User: The target is an antibiotic biosynthesis monooxygenase from Bacteroidota.

Target sequence: MHIYITAIIKSKPVHQEEVYSVLQNMVRETRKEQACLLYDLHQDLKDKNQFIFYEIWENEEGLYLHNQQNYIKEFGYIVSEKLQETPQIYLTRKMPYN

Starting nanobody, numbered sequentially: EVQLVESGGGVVQPGGSLRLSCAASGFTFRYYDMEWVRQAPGKGPEWVSSIGPDGGTKLYADSVKGRFTISRDNSKNTLYLQMNSLRPEDTALYYCARGIPSLFFLQPGLFDYSSQGTLVTVSS

Co-folded model of the target and the binder:
């Protein structure tokens, strides 16, 4: 079953450009992963410090291997110093409707 | 079915020690961050400690640093909490929780399944 992730990342204003550069590199590298079905980065229209990921992963193993990558570790290193808060991450499943 | 079953709670005097265990089944244990959480009588949940999938990254709440040690044995699918120098304020229901597979910046309190809990009472 696919894993759907929404992640909200709020950079500190003084670090916005550096954080954005790190996130762009994450997009480029993550999209090369075989288990990555979707990895889109969005920016809030009003708050330029707020970034939102939409992600779809094939399975648990794929997400685990993703989280072991050096470019994810590099993001982890900047969380405490350059973000306003720790990322808000939601692991979800797609609900049926109609 | 995801199952987390903890053990090792009990009554201990101040300054004493206890070791909690949490046996995991129904999922690939080594892929997940794991956490210990406690809830004191009349209070909300309090995050205690988190550990990454390979056991290399560990975080502790300030209230327990230097006294508690989190560890895991992936070959036994078991999470541990060694609690030393226990104080009356450590009295709580302790439960383990499965974090998300999000590794290198552990997110305290981010979990999707938890155990029922084991009572730890620290009193004279």
């Amino acid at each position: 079953m696919h894993i759907y992730i929404t992640a909200i990342i709020k950079s500190k204003p003084v670090h916005q450009e550096e954080v954005y550069s790190v996130l762009q590199n994450m997009v480029r590298e993550t999209r090369k992963e075989q288990a990555c079905l979707l990895y889109d980065l969005h920016q809030d229209l009003k708050d330029k410090n707020q970034f939102i990921f939409y992600e779809i992963w094939e399975n648990e193993e794929g997400l685990y291997l993703h989280n072991q990558q050096n470019y994810i570790k590099e993001f982890g290193y900047i969380v405490s110093e350059k973000l306003q808060e720790t990322p808000q991450i939601y692991l979800t499943r797609k609900m049926p409707y109609n | 079915e995801v199952q987390l079953v903890e053990s090792g709670g009990g009554v201990v005097q101040p300054g004493g020690s206890l070791r909690l265990s949490c046996a995991a089944s129904g999922f690939t244990f080594r892929y997940y961050d794991m956490e210990w959480v406690r809830q004191a009588p009349g209070k909300g949940p309090e995050w205690v400690s988190s550990i990454g999938p390979d056991g290399g990254t560990k975080l502790y709440a300030d209230s327990v640093k230097g006294r508690f040690t989190i560890s895991r044995d992936n070959s036994k699918n078991t999470l541990y909490l060694q609690m030393n120098s226990l104080r009356p304020e450590d009295t709580a229901l302790y439960y383990c929780a499965r974090g998300i597979p999000s590794l290198f910046f552990l997110q305290p309190g981010l979990f999707d399944y938890s155990s029922q809990g084991t009572l730890v009472t620290v009193s004279s």

All structures and binding changes here are computed predictions, not lab measurements.

The binder's Tyr31 rests against target Glu60, Glu61 and Tyr64, while its Arg98 grazes Glu60. Should I worry about Y31L with R98E?

Model: Yes, binding is predicted to worsen, and no reliable pose emerges. Losing the ring or adding negative charge near target Glu60 could be responsible.

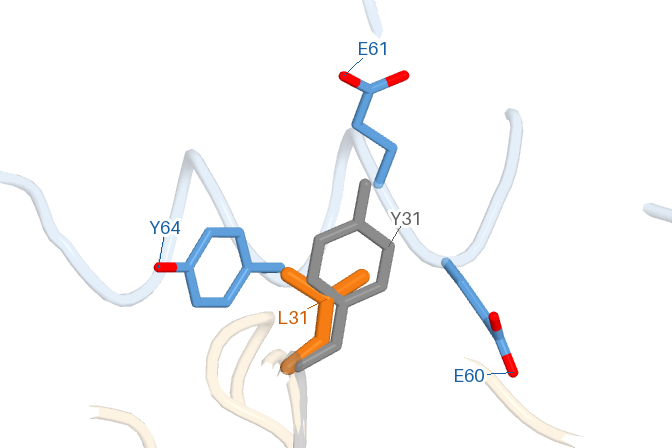
Y31L overlaid on the earlier pose, with the old side chain gray, the new one orange and target Glu60, Glu61 and Tyr64 blue. In every panel, a dashed line is a polar contact in that particular model; some don't hold up in repeat predictions, and the text doesn't count them.

User: Binder Tyr32 hydrogen-bonds to target Glu60, and binder Phe104 brushes target Asn67 and Gly76. Would a Y32I, F104Y mutant bind less well?

Model: Yes, less well in the prediction. Its placement is uncertain, but isoleucine cannot supply tyrosine's hydrogen bond, which may contribute.

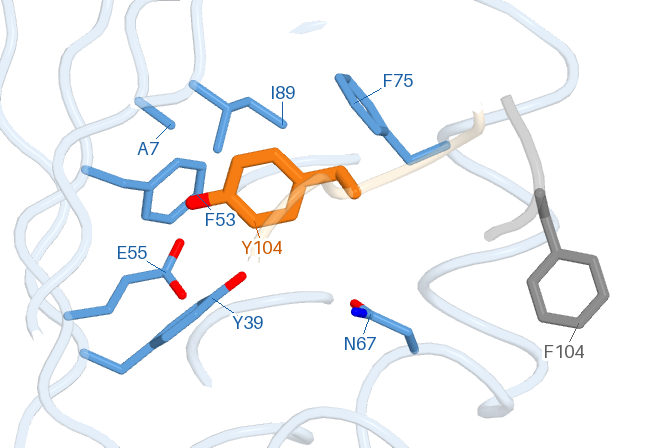
F104Y overlaid on the earlier pose, near target Phe53, Glu55 and Phe75.

User: Binder Ser102 skims target Asn67 and Ile89. Does S102A make it stick better?

Model: No, predicted binding stays roughly level, so the start remains the working design. Ala102 meets target Leu91 while binder Ile100 leaves target Ile89, perhaps an even trade.

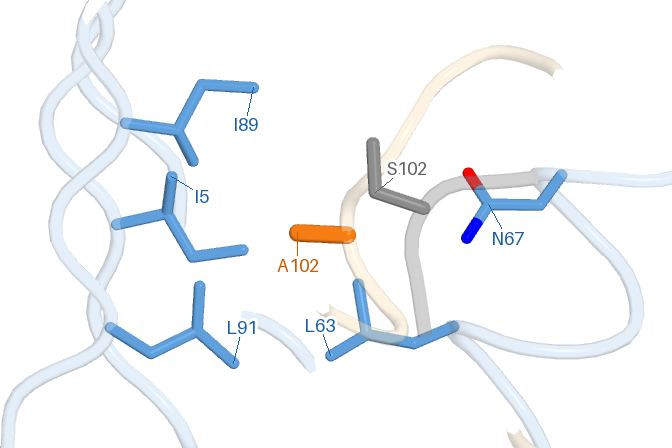
S102A beside target Asn67, Ile89 and Leu91.

User: If Y31I alone replaces the ring lying against target Glu60, Glu61 and Tyr64, do we lose affinity?

Model: Yes, predicted affinity falls, with no dependable pose. A branched aliphatic side chain probably cannot replace the ring's broad face on this helix.

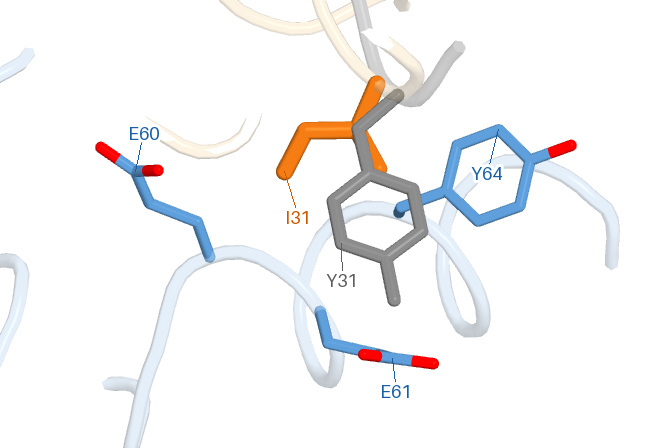
Y31I beside target Glu60, Glu61 and Tyr64.

User: Suppose Y31T replaces that same ring, and F105L the phenylalanine against target Gly76. What happens?

Model: Binding is expected to weaken. No clear pose explains why, though losing binder Tyr31 is again a plausible cause.

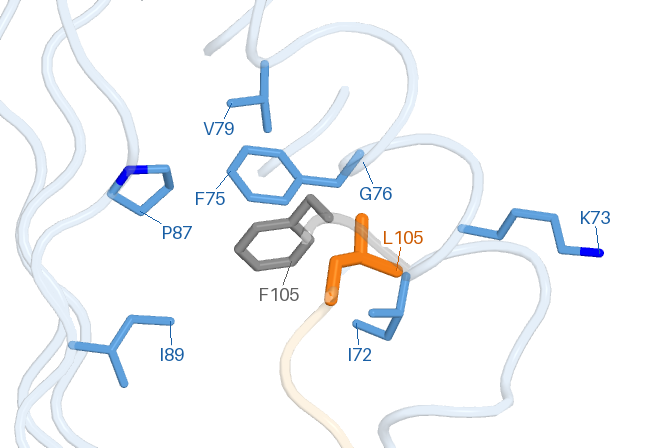
F105L overlaid on the earlier pose, near target Phe75, Gly76 and Val79.

User: Binder Leu103 grazes target Asn67, and binder Phe105 sits against target Gly76. Should I worry about L103A with F105G?

Model: No, predicted binding improves greatly, and this becomes the working design. Ala103 nestles against target Trp57, its backbone hydrogen-bonding to target His66 and Asn67, and Gly105's backbone also bonds to Asn67. Binder Phe104 gains target Ala7, Met26 and Phe53, while binder Ile100 leaves target Ile89. Smaller neighbours probably let Phe104 enter a largely hydrophobic pocket, though neither swap can be credited alone.

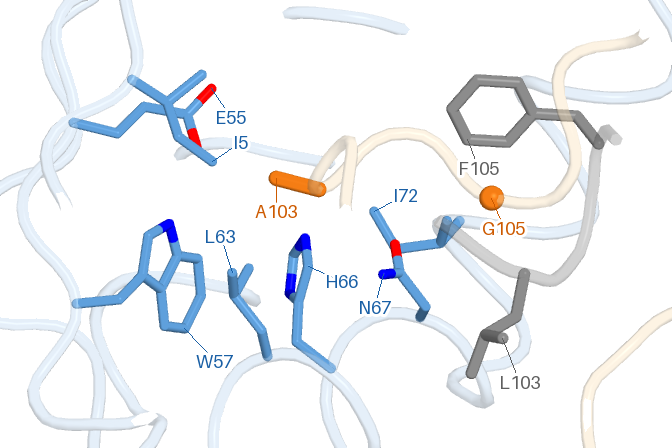
L103A and F105G, with the old binder overlaid on the new pose, near target Trp57, His66 and Asn67.

User: Binder Tyr31 still covers target Glu60, Glu61 and Tyr64, and binder Ile100 skims target Ile89 and Leu91. Would Y31N with I100L bind less well?

Model: Yes, far less well by prediction, without a trustworthy pose. I suspect the missing ring, but I100L may contribute.

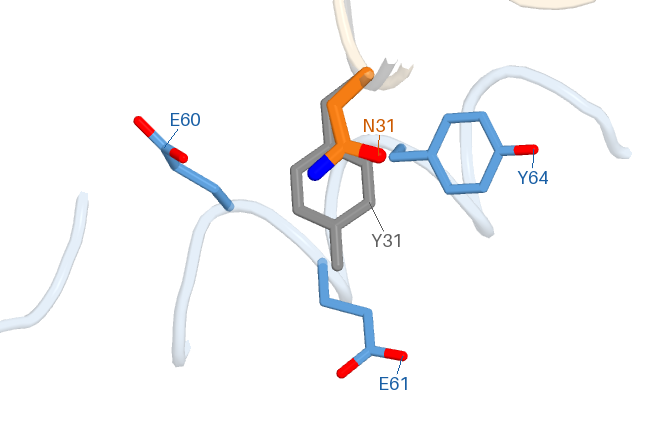
Y31N overlaid on the earlier pose, near target Glu60, Glu61 and Tyr64.

User: Binder Ala103 touches target Trp57, and binder Phe104 fills the target pocket of Ala7, Ile9, Met26, Phe53, Glu55, Phe75 and Ile89. Does A103Y with F104Y improve binding?

Model: No, modelled binding worsens. Tyr103 lies against target Ile5 and Ile89, and Tyr104 keeps only Phe75. These positions and binder Gly105 lose their backbone hydrogen bonds, suggesting that the added bulk unseats the loop.

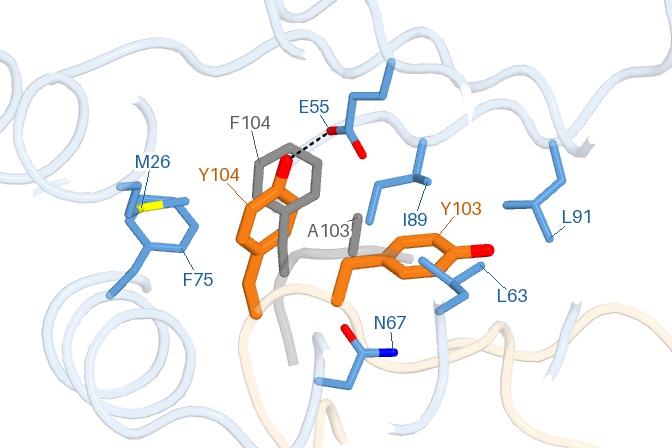
A103Y and F104Y near target Asn67, Phe75 and Ile89.

User: Binder Gln107 leans on target Pro87. If we make Q107Y, do we lose affinity?

Model: Yes, computed affinity falls. Tyr107 touches target Thr86 and Pro87, and binder Ile100 gains target Leu91, so the contacts don't explain the loss.

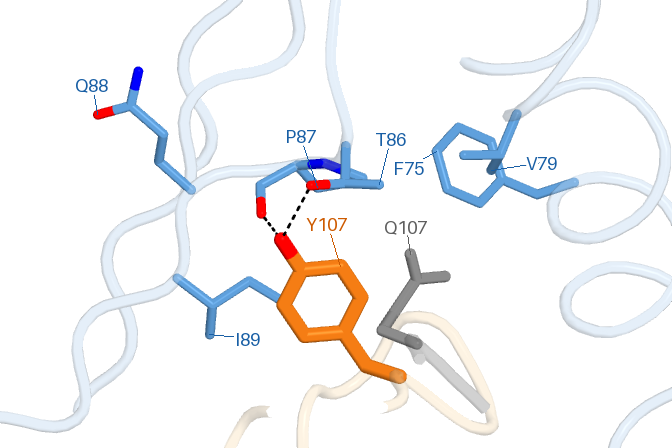
Q107Y beside target Thr86 and Pro87.

User: Binder Thr28 only just reaches target Glu60. Suppose we introduce T28K?

Model: Little change is predicted, and the swap is not kept. Lys28 stays just as peripheral, apparently gaining little from the opposite charge.

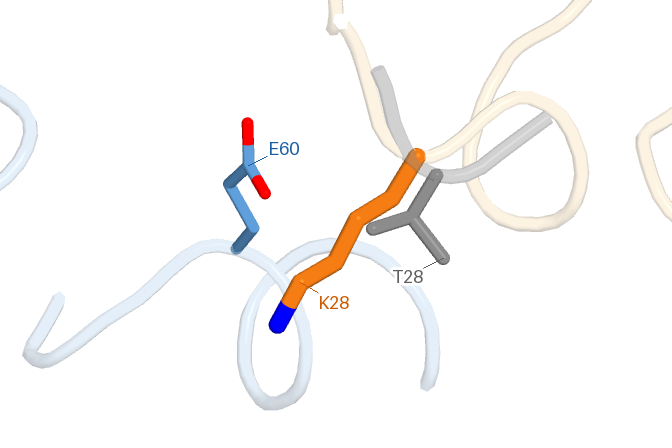
T28K beside target Glu60.

User: Binder Ser102 now rests on target Ile89. Should I worry about S102K?

Model: Yes, binding is predicted to worsen sharply. Lys102 keeps that contact and adds a backbone bond to target Asn67, but the binder's Ala103 and Gly105 lose theirs to target His66 and Asn67, respectively, and its Phe104 leaves target Glu55. The long side chain may shift the whole loop.

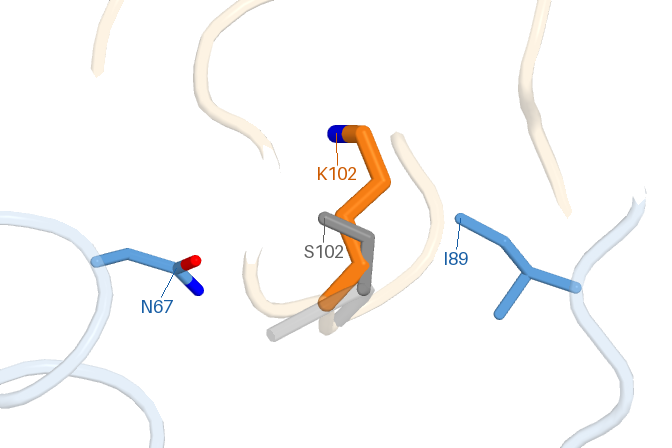
S102K beside target Asn67 and Ile89.

User: Binder Pro53 touches target Tyr64, and binder Phe104 occupies the pocket, its backbone bonded to target Asn67. Would a P53A, F104L mutant bind less well?

Model: No, it is predicted to bind better, and both swaps join the working design. Ala53 keeps the Tyr64 contact, while Leu104 settles against target Ile9, Phe75, Pro87 and Ile89. Leucine may suit these nonpolar walls without crowding target Glu55, although the gain could come from either swap.

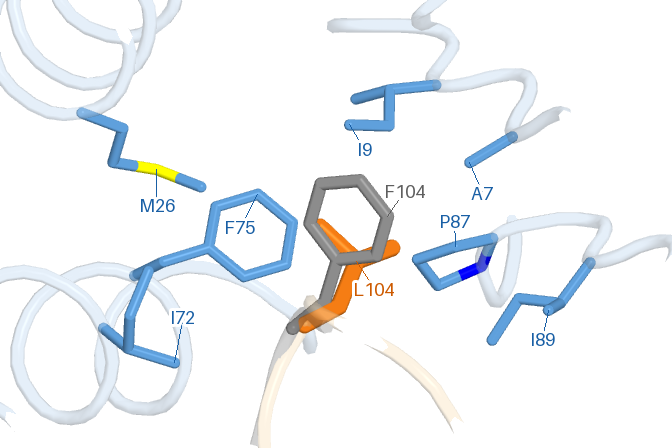
F104L among target Ile9, Phe75, Pro87 and Ile89.

User: Binder Pro101 lies against target Leu91. Does P101L make it stick better?

Model: Yes, modelled binding improves, and the working design takes this swap. Leu101 contacts target Glu60 and Leu63 instead, probably because its longer hydrophobic side chain can reach across to that helix.

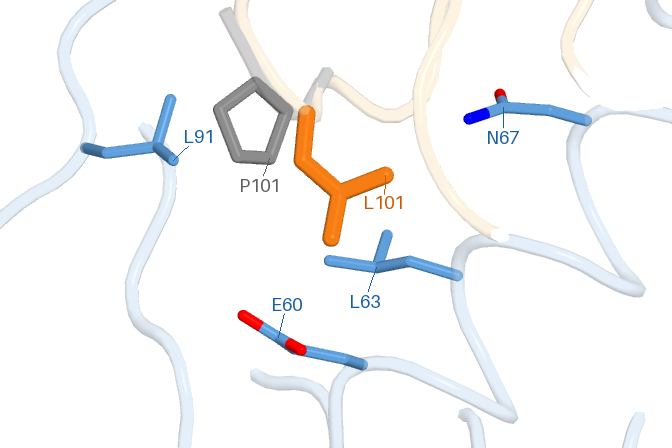
P101L beside target Glu60, Leu63 and Leu91.

User: Binder Leu104 touches target Ile9, Phe75, Pro87 and Ile89. If we make L104Y, do we lose affinity?

Model: Yes, predicted affinity falls. Tyr104 reaches target Ala7, Met26 and Phe53 and hydrogen-bonds to target Glu55, but binder Ala103 comes off target Trp57. A fuller pocket may not repay disturbing that neighbour and burying a hydroxyl.

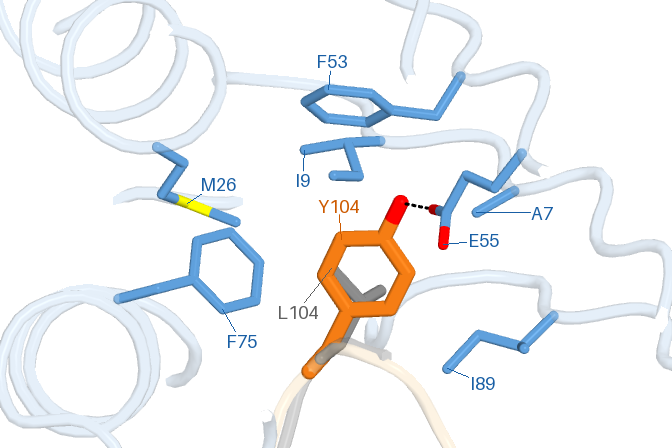
L104Y among target Met26, Phe53 and Glu55.

User: Binder Arg30 brushes target Tyr64, while binder Tyr32 presses against target Glu60 and hydrogen-bonds to it. Suppose we introduce R30F and Y32N?

Model: Binding is expected to weaken. Phe30 settles onto Tyr64, but Asn32 makes no lasting contact. Asparagine is probably too short to reach the glutamate.

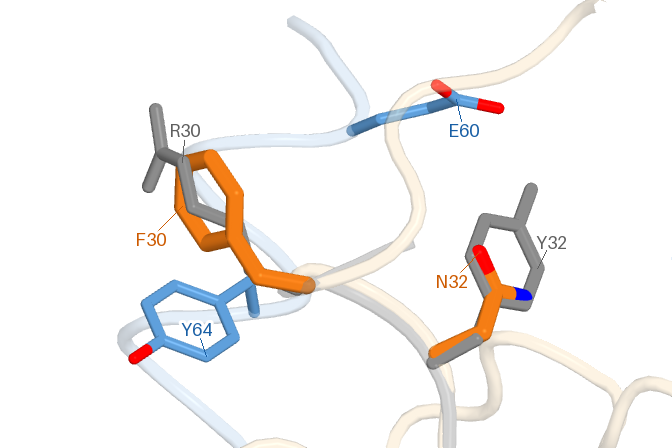
R30F and Y32N beside target Glu60 and Tyr64.

User: Binder Tyr32 holds target Glu60, while binder Ser102 touches target Ile89 and bonds through its backbone to target Asn67. Should I worry about Y32V with S102R?

Model: Yes, predicted binding drops steeply, leaving no credible pose. Valine cannot make tyrosine's hydrogen bond, and arginine may disturb the loop as lysine seems to.

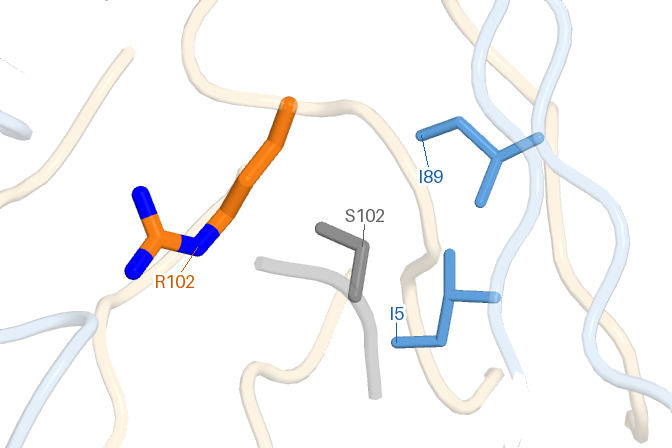
S102R overlaid on the earlier pose, near target Ile5 and Ile89.

User: Binder Leu104 sits in the pocket, and binder Leu110 touches target Thr86. Would L104F with L110Y bind less well?

Model: Yes, less well by prediction. Phe104 reaches target Ala7, Met26 and Phe53, and Tyr110 hydrogen-bonds to target Thr86 and the Pro87 backbone. However, binder Ser102 loses target Asn67 and Ile89, and binder Ala103 gains a backbone bond to Asn67 but leaves target Trp57. Those losses may outweigh the additions.

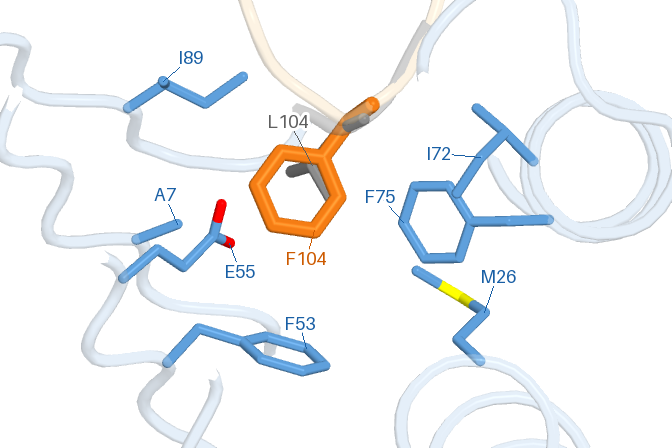
L104F among target Ala7, Met26 and Phe53.

User: With binder Tyr32 bonded to target Glu60 and binder Leu104 in the pocket, does Y32F with L104I improve binding?

Model: No, computed binding is much worse. Phe32 still touches Glu60 but lacks the hydroxyl to bond with it. Ile104 loses target Ile9, and the binder's Ala103 and Gln107 leave target Trp57 and Pro87. Both the missing bond and isoleucine's different branching could matter.

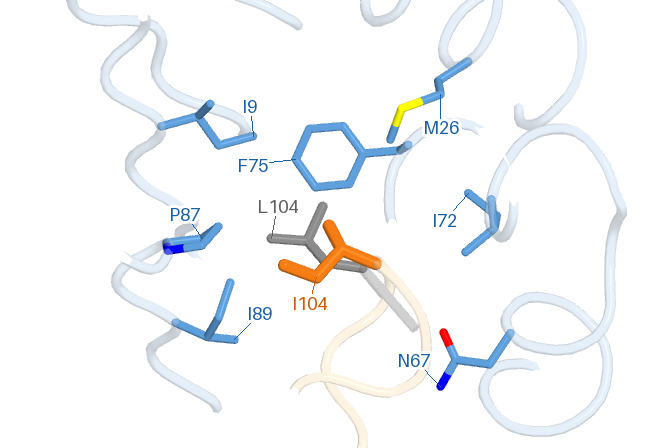
L104I among target Ile9, Phe75, Pro87 and Ile89.

User: Which design ranks best overall?

Model: The mutant carrying P53A, P101L, L103A, F104L and F105G, which has a confidently modelled interface and is predicted to bind far better than the start.

Its sequence: EVQLVESGGGVVQPGGSLRLSCAASGFTFRYYDMEWVRQAPGKGPEWVSSIGADGGTKLYADSVKGRFTISRDNSKNTLYLQMNSLRPEDTALYYCARGILSALGLQPGLFDYSSQGTLVTVSS

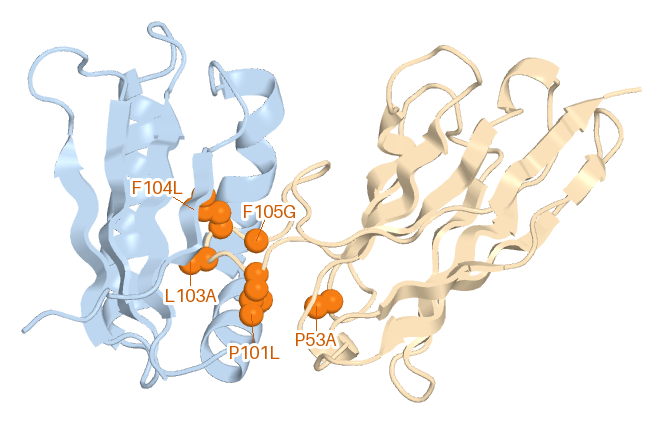
The final complex, with the target pale blue, the binder pale orange and side chains that differ from the start as orange spheres.

User: What does this target want from a binder?

Model: Against the target helix bearing Glu60, Glu61 and Tyr64, the predictions favor two binder tyrosines: Tyr31 for broad packing and Tyr32 for its hydrogen bond. Binder Leu101 adds hydrophobic contact with target Leu63, and a small Ala53 suffices beside target Tyr64.

At the pocket, they favor binder Leu104 flanked by small residues, Ser102, Ala103 and Gly105, whose backbones bond to target His66 or Asn67. Binder Gln107 and Leu110 cover target Pro87 and Thr86.

They argue against replacing either tyrosine, placing long positive side chains at binder position 102, or putting tyrosine at 104 or 107. Bulk at 103 and 105 also looks unfavorable, though that evidence, like that for 32 and 53, comes from paired swaps. Extra contacts are not enough: the predictions favor side chains that let the whole loop sit snugly.